Redesigning an antibody Fv against a bacterial hemoglobin-like protein, swap by swap

The target is a hemoglobin-like protein from bacteria; the sequence may be a single domain of it.

Target sequence: MQTLYDQLGGEQKVRELADAFYDVMDTNERAKTIRALHPKNLDASREKFFMFLSGWLGGPPLYVNHFGHPRLRARHLPFPIGEKERDEWMLCMREAMNRVGLNDLVKAQLEGAFFRTADFMRNQG

Starting antibody, heavy chain (HC) then light chain (LC), each numbered sequentially from its first residue: VH: DVQLQQSGAELVRPGASVKLSCKASGYTFTDYVMHWVKQTPVHGLEWIGAIYSLNDRIAYSQKFKGKATKTADKSSSTAYMELRSLTSEDSAVYYCTIEDPEIDAIAYWGQGTLVTVSS VL: DIVMTQSPKSMSMSVGERVTLSCKASENVFIFVSWYQQKPEQSPKLLIYGAYYRATGVPDRFTGSGSATDFTLTLSSVQAEDLADYYCGQGIYAPRTFGAGTKLELK

In silico complex, binder last:
Amino acid sequence: MQTLYDQLGGEQKVRELADAFYDVMDTNERAKTIRALHPKNLDASREKFFMFLSGWLGGPPLYVNHFGHPRLRARHLPFPIGEKERDEWMLCMREAMNRVGLNDLVKAQLEGAFFRTADFMRNQG
Amino acid sequence: DVQLQQSGAELVRPGASVKLSCKASGYTFTDYVMHWVKQTPVHGLEWIGAIYSLNDRIAYSQKFKGKATKTADKSSSTAYMELRSLTSEDSAVYYCTIEDPEIDAIAYWGQGTLVTVSS
Amino acid sequence: DIVMTQSPKSMSMSVGERVTLSCKASENVFIFVSWYQQKPEQSPKLLIYGAYYRATGVPDRFTGSGSATDFTLTLSSVQAEDLADYYCGQGIYAPRTFGAGTKLELK
């Protein structure tokens, strides 16, 4: 079976998804809380997230090759990640998936996986 | 030199409660995440929940909500888990464990506490 | 919940043989799989994290591989001290879940 990376449309689509995600975070008033946890300039965040998604979706493992182990817990532990932050993160991702035009089956599969990952990073609550 | 020293074995009656302890040393207690894991021959290793010492946040597996209550005392670097309304299904070895945030994995395990619930 | 399925359930080997243990996740866990060794009357010990990174002090004969859903632990040359139960576990989703284990025995 094709990877999700291939089903989305490869590198270009995954970049579009990562960019749309941060565009939503940067502009949507309902994502203010999680936006405040990020630097003023989101360029590094966009690139790192794209690289992580590439490998996670079954494409080239760009993040691991360039940075090594993702260290998800260590990266999130210093920040207050509660249900509000999880839900805002998911709001950004859902809107990003809509903007990029993913089909409904792919969106449902990714939404479930993203929610479980975001919820696992909660350290408040 | 991370060390997790757990309290001794417990033999208890059905319906009772037991409070297990886990004293941590060799690391900064708030830099890590502590997990409790149950082990039985029938079900293997089962995650009970986590304690995020930095924020005093506690998470539970849905299966263990209402059965287990976890607390921590930062000043003594000791975590506790109380199991209530014990039944024979609660007989198990219970481990306190430490997740290393740098590797996203449980890295250290206590020696385990055997709880035997006998009628 | 993510189901981690290990195979085989048990295996008998001679010292020096190459051993490959399988762990399959019911859903994509990327590289967030760990392998643990548990000897009788002892607690589990971390061998591999992130699918293929060896924990400190773990001999080179232990090698992990895989991504997404299919993972393997390979012992290039089994030693007597490697007789144990081996568990895989995923570390990216709650609840954390573990395989049922593979028992490695000497002939």

Every structure and every outcome below is computed; nothing here has been measured in a lab.

1. The first trial is S53L in CDR-H2 of the HC. Ser53 makes no steady contact with the target, so the swap puts a larger, greasier side chain at a spot that is not doing visible work. The modelled interface improves, and S53L joins the parent sequence. Leu53 makes no steady contact either. Elsewhere, LC Ile92 now touches target Phe120 while LC Ala94 lets go of it, and HC Arg57 loses target Asn123 and Gln124. These mixed shifts do not explain the gain.

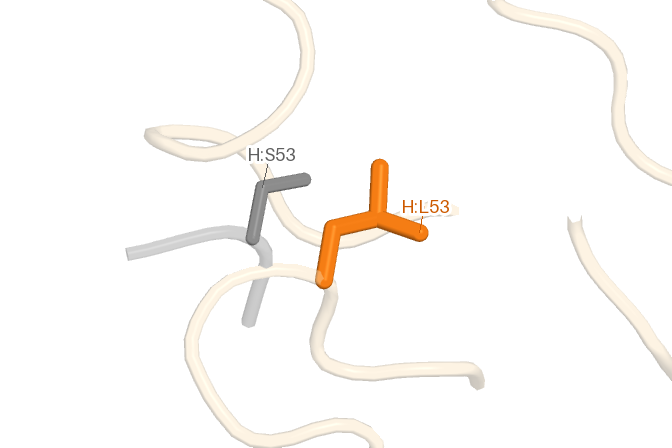
HC S53L, with the old side chain in gray and the new one in orange; no target residue (blue in these close-ups) is near enough to be drawn. The close-ups each come from a single predicted structure, whose polar contacts are dashed; only those that persist from model to model count as bonds in the text.

2. Next comes P101V in CDR-H3 of the HC. Pro101 rests against target Arg73, Ala74 and Leu77, and its backbone hydrogen-bonds with the backbone of Ala74. The predicted effect is negative, so the parent sequence keeps proline. Val101 retains the backbone bond and the contacts with Arg73 and Ala74 but loses Leu77. HC Tyr52 gains a hydrogen bond to Arg73, and HC Arg57 regains Asn123 and Gln124, yet the prediction still falls. The lost nonpolar contact with Leu77 is a likely reason.

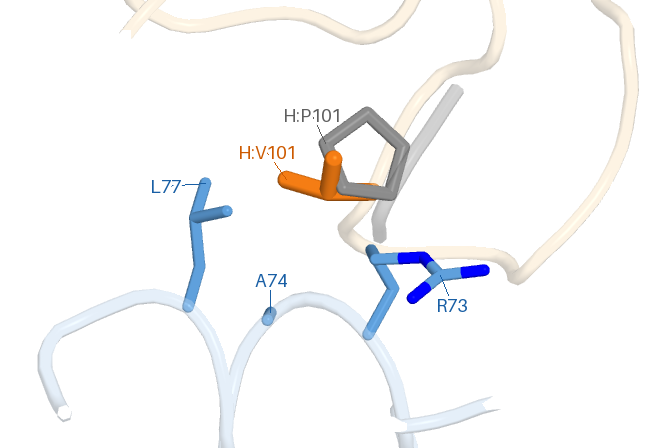
HC P101V beside target Arg73, Ala74 and Leu77.

3. This trial pairs two LC swaps, N28S in CDR-L1 and R96Y in CDR-L3. Asn28 hydrogen-bonds to the backbone of target Trp56. Arg96 sits close to target Arg73, positive charge facing positive charge. Together the swaps have a positive predicted effect, and both enter the parent sequence. Ser28 only grazes Trp56, and Tyr96 lies lightly against Arg73 and Phe120. Removing the like-charge clash at position 96 probably helps, though the pair was never split, so the credit stays shared.

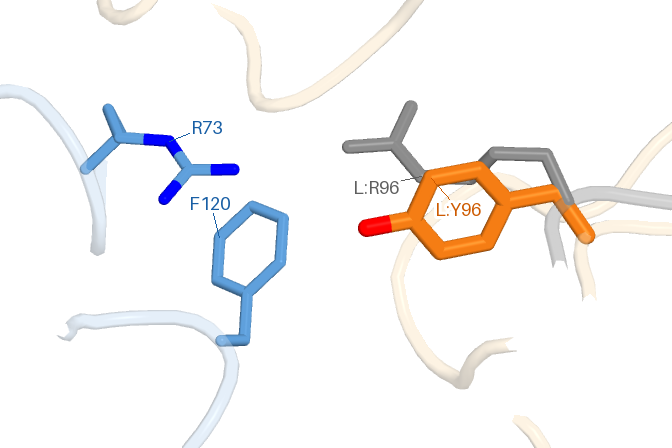
LC R96Y near target Arg73 and Phe120.

4. Y93M changes CDR-L3 of the LC. In the parent sequence, Tyr93 hydrogen-bonds to target Trp56 and Thr117 and lies against Arg116 and Thr117. With methionine there, the modelled interface deteriorates, and the swap is dropped. Met93 reaches Trp56, Ala113 and Arg116, but both hydrogen bonds and the Thr117 contact are gone. A few polar contacts appear elsewhere, while HC Asp104 and LC Ile92 lose Phe120. Methionine has no hydroxyl to replace tyrosine's, which may be the main cost.

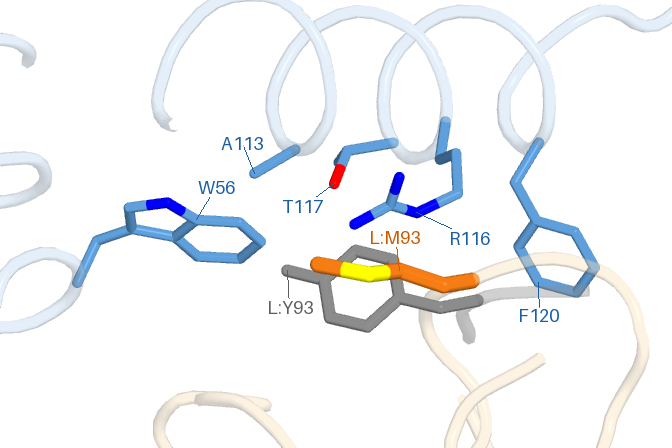
LC Y93M among target Trp56, Ala113, Arg116, Thr117 and Phe120.

5. Here R57S in CDR-H2 of the HC is combined with Y52W in CDR-L2 of the LC. HC Arg57 lies against target Arg122 despite their matching charges, and LC Tyr52 packs on target Val64. The prediction hardly moves, so the parent sequence stands. Ser57 just brushes Arg122, Gln124 and Gly125, and Trp52 still covers Val64. Perhaps losing arginine's contact and losing its charge repulsion roughly cancel, but a paired swap cannot show that.

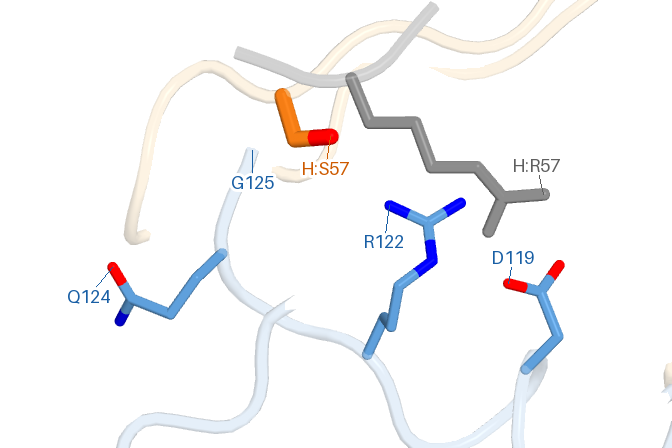
HC R57S near target Asp119, Arg122, Gln124 and Gly125.

6. Y52D is a swap in CDR-H2 of the HC, where Tyr52 lies against target Arg73. On charge alone, an aspartate near an arginine looks attractive. The modelled interface deteriorates, however, and tyrosine stays. Asp52 makes no steady contact, and HC Arg57 moves close to Arg73, setting two positive charges near each other. The shorter acid apparently does not replace the tyrosine's broad aromatic surface.

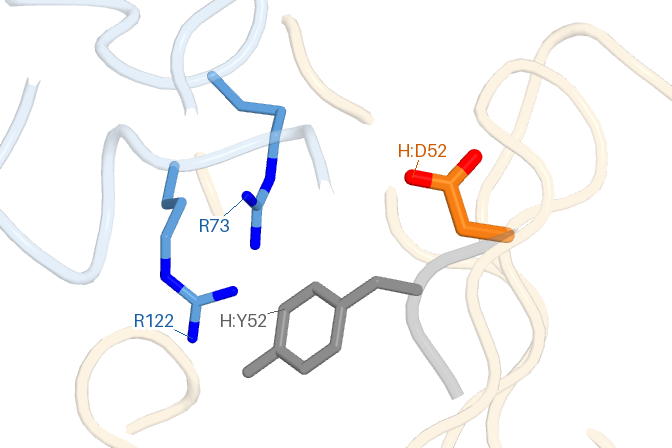
HC Y52D near target Arg73 and Arg122.

7. Two HC swaps go in together: D56T in CDR-H2 and E99D in CDR-H3. Asp56 has no steady contact, whereas Glu99 forms a salt bridge with target Arg73. The predicted effect is close to nil, and the parent sequence is unchanged. Thr56 is as idle as Asp56 was, and Asp99 keeps the salt bridge. That fits a simple reading: the negative charge is preserved.

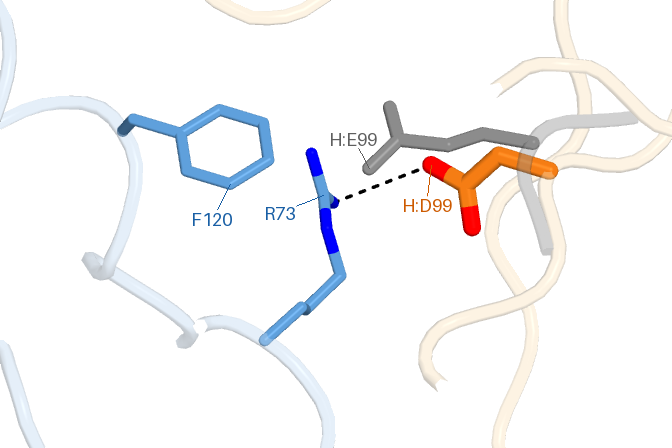
HC E99D near target Arg73 and Phe120.

8. HC P101V returns, this time with Y53V in CDR-L2 of the LC. Pro101 has the same contacts as before, with Arg73, Ala74 and Leu77. LC Tyr53 packs on target His69 and hydrogen-bonds to its backbone. The predicted effect is negative, and neither swap is kept. Val101 again loses Leu77, and Val53 has no steady contact at all. HC Asp104 and LC Phe32 pick up contacts with His69, without rescuing the prediction. Valine can neither hydrogen-bond through its side chain nor offer an aromatic ring, but P101V also scored worse alone, so the share owed to Y53V is unknown.

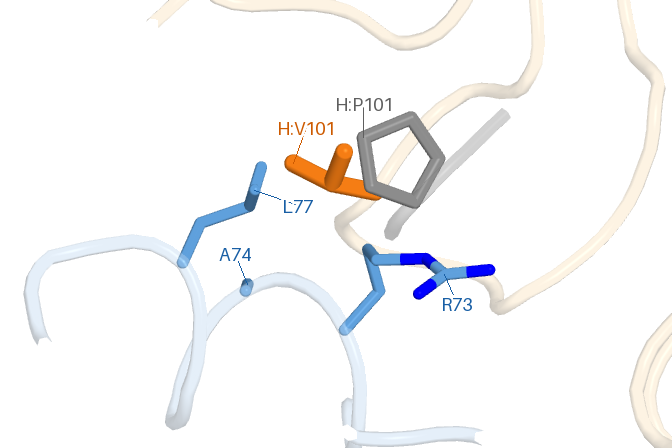
HC P101V, from the pair with LC Y53V, beside target Arg73, Ala74 and Leu77.

9. F30V alters CDR-L1 of the LC. Phe30 is packed among target Phe52, Gly55, Trp56 and Val64, a largely nonpolar patch. The modelled interface deteriorates sharply, and phenylalanine remains. The model no longer places the two proteins together with confidence, so there are no new contacts to read. Valine is still nonpolar, but it is smaller and has no ring, and it probably leaves much of that patch uncovered.

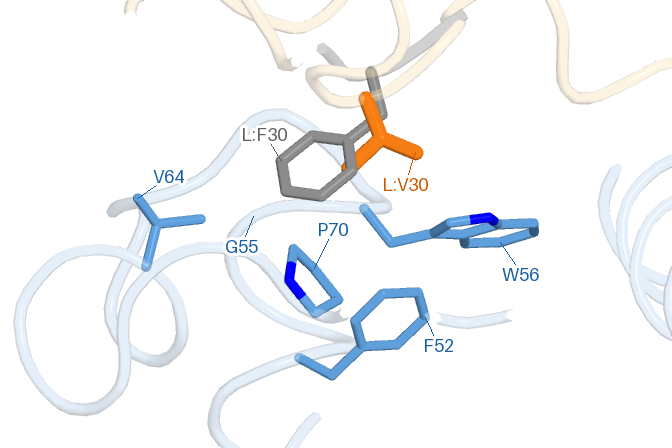
LC F30V facing target Phe52, Gly55, Trp56, Val64 and Pro70.

10. This pair is D104N in CDR-H3 of the HC and Y53F in CDR-L2 of the LC. Asp104 touches target His69, Arg71, Leu72 and Phe120 and hydrogen-bonds to the backbone of Leu72 and Arg73. LC Tyr53 packs on His69 and bonds to its backbone. The predicted effect is strongly negative, and both swaps are discarded. Confidence in the docked arrangement is lost, so neither new residue's contacts can be described. The pair removes a negative charge near arginines and a hydroxyl near His69; either loss could matter.

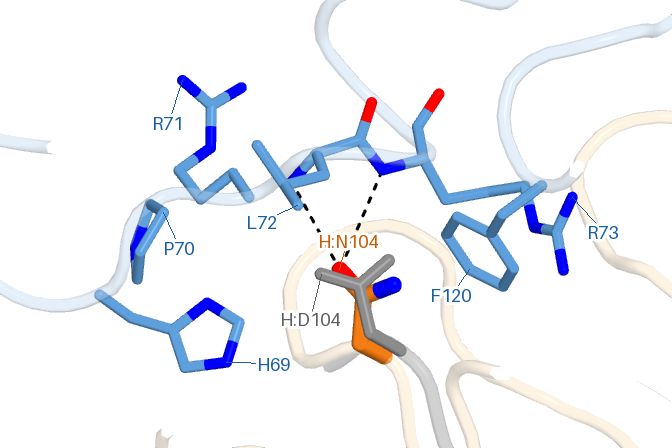
HC D104N, from the pair with LC Y53F, near target His69, Pro70, Arg71, Leu72, Arg73 and Phe120.

11. Two LC swaps follow, V29I in CDR-L1 and Y52F in CDR-L2. Val29 has no steady contact, and Tyr52 packs on target Val64. The modelled interface improves, and both swaps enter the parent sequence. Ile29 still touches nothing steadily, and Phe52 covers Val64 just as tyrosine did. Phenylalanine's less polar ring may suit a valine neighbor better, but the listed contacts are unchanged and the two swaps cannot be separated.

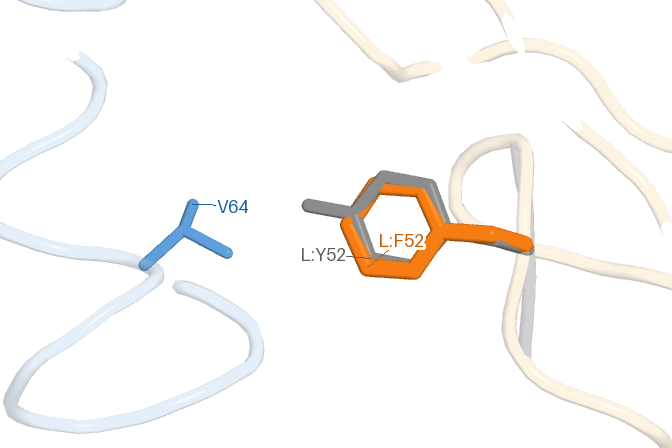
LC Y52F against target Val64.

12. E102N in CDR-H3 of the HC is tried with F32V in CDR-L1 of the LC. Glu102 forms a salt bridge with target Arg71, and LC Phe32 lies on target Pro70 and Leu72. The prediction collapses, and the parent sequence is retained. With no trustworthy placement of the complex, the new contacts are unknown. Asparagine cannot supply the charge for a salt bridge, and valine offers less nonpolar surface than phenylalanine; the trial does not say which loss weighs more.

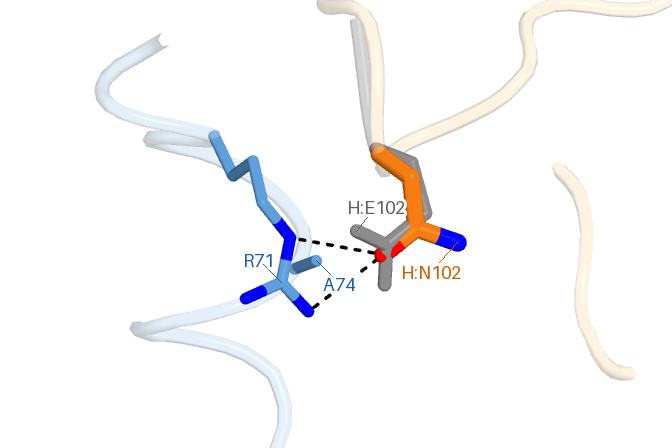
HC E102N near target Arg71 and Ala74.

13. I92T is a single swap in CDR-L3 of the LC, where Ile92 packs on target Phe120. The predicted effect is negative, so isoleucine stays. Thr92 still touches Phe120, so the contact itself survives. What changes is its character: threonine is more polar, probably a poorer match for an aromatic neighbor.

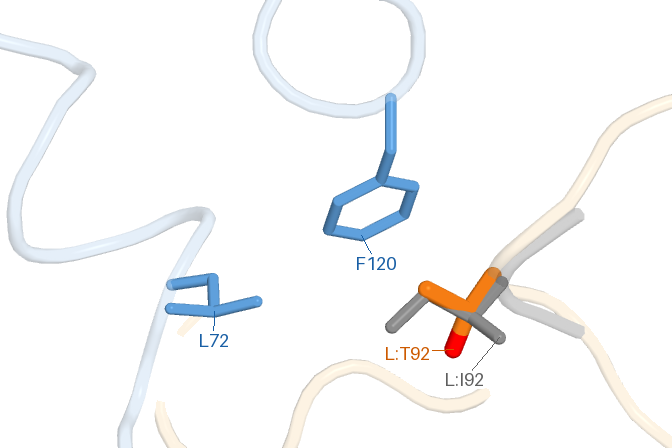
LC I92T near target Leu72 and Phe120.

14. N55I in CDR-H2 of the HC is joined by E27A in CDR-L1 of the LC. Asn55 packs on target Asn123 and Gln124 and hydrogen-bonds to the backbone of Asn123, while LC Glu27 forms a salt bridge with target Arg116. The modelled interface deteriorates, and neither swap is adopted. Ile55 keeps the packing but not the hydrogen bond, Ala27 only skims Arg116, and HC Arg57 loses Gly125. Both swaps trade a polar side chain for a nonpolar one that cannot make the same bond, and their effects remain entangled.

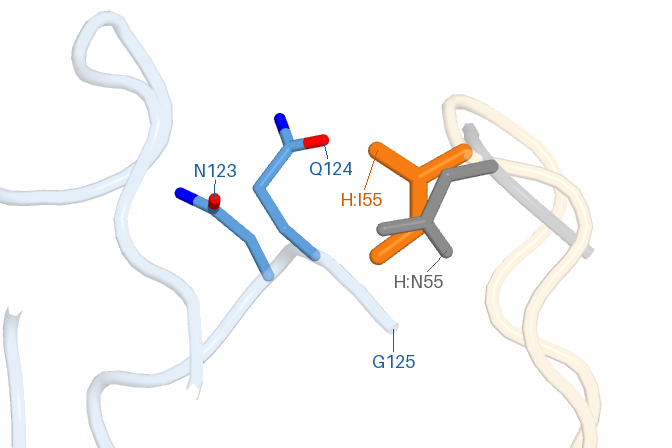
HC N55I near target Asn123, Gln124 and Gly125.

15. HC D104N comes back, now with Y96V in CDR-L3 of the LC. Asp104 has the contacts described in trial 10, and Tyr96 rests lightly near target Arg73 and Phe120. The predicted effect is negative, and the parent sequence holds. This time the complex is placed: Asn104 keeps His69, Phe120 and the hydrogen bonds to the backbone of Leu72 and Arg73, but loses its packing on Arg71 and Leu72. Val96 has no steady contact. Losing the negative charge beside arginines is a plausible cause, though Y96V may contribute.

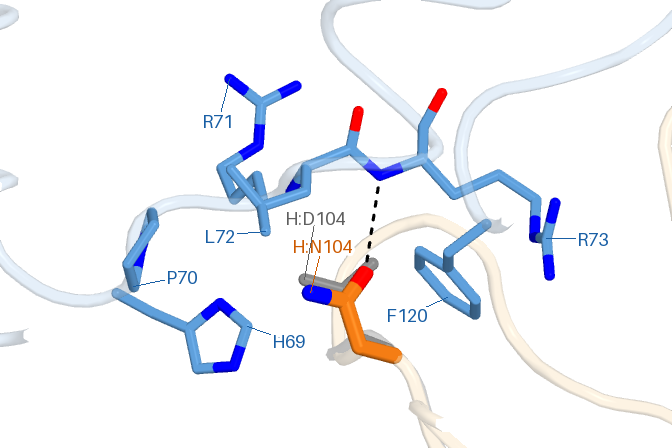
HC D104N, from the pair with LC Y96V, near target His69, Pro70, Arg71, Leu72, Arg73 and Phe120.

The best design overall is therefore the one from trial 11, carrying HC S53L and LC N28S, V29I, Y52F and R96Y. Its interface is predicted to be far better than the starting one, with moderate confidence in the modelled contacts.

Best design, HC then LC: VH: DVQLQQSGAELVRPGASVKLSCKASGYTFTDYVMHWVKQTPVHGLEWIGAIYLLNDRIAYSQKFKGKATKTADKSSSTAYMELRSLTSEDSAVYYCTIEDPEIDAIAYWGQGTLVTVSS VL: DIVMTQSPKSMSMSVGERVTLSCKASESIFIFVSWYQQKPEQSPKLLIYGAFYRATGVPDRFTGSGSATDFTLTLSSVQAEDLADYYCGQGIYAPYTFGAGTKLELK

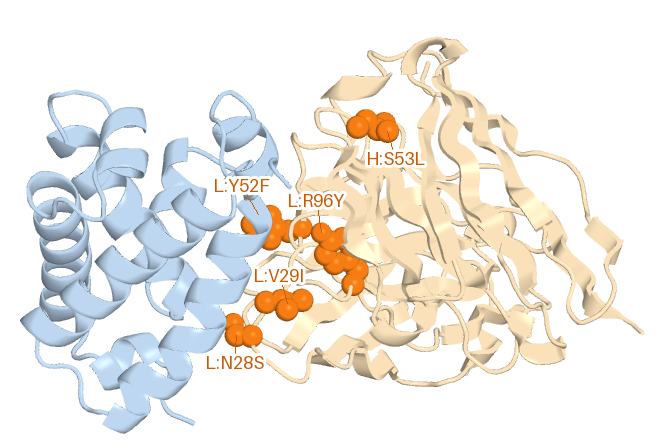
The whole modelled complex, with the target in pale blue, the antibody in pale orange, and the side chains that differ from the start as orange spheres.

What does this target seem to want? The predictions favor an aromatic, nonpolar LC surface. Phe30 has the clearest case, since valine alone is sharply worse against the patch around Phe52, Trp56 and Val64. LC position 92 favors nonpolar isoleucine over threonine beside Phe120, and position 93 favors tyrosine, which adds hydrogen bonds, over methionine. Position 52 accepts aromatic rings over Val64, with phenylalanine part of a winning pair. Phe32 and Tyr53 look worth keeping, but they were changed only alongside other residues.

On the HC, the target's arginines call for negative charge in CDR-H3. An acid at position 99 pairs with Arg73, and aspartate appears to serve as well as glutamate. Glu102 facing Arg71 and Asp104 near Arg71 and Arg73 also look valuable, though only paired swaps tested them. Pro101 is favored over valine, and Tyr52 over aspartate, so a negative charge is not welcome everywhere near Arg73. Asn55 and LC Glu27 are sensibly kept for their polar bonds, with the same doubt about paired swaps.

The predictions advise against placing an arginine at LC position 96, close to Arg73, although the evidence again comes from a pair. They also advise against shrinking the LC aromatics or neutralizing the CDR-H3 acids. HC Arg57 seems more open to change. Finally, HC S53L helps without touching the target, a reminder that contacts alone do not account for every predicted gain.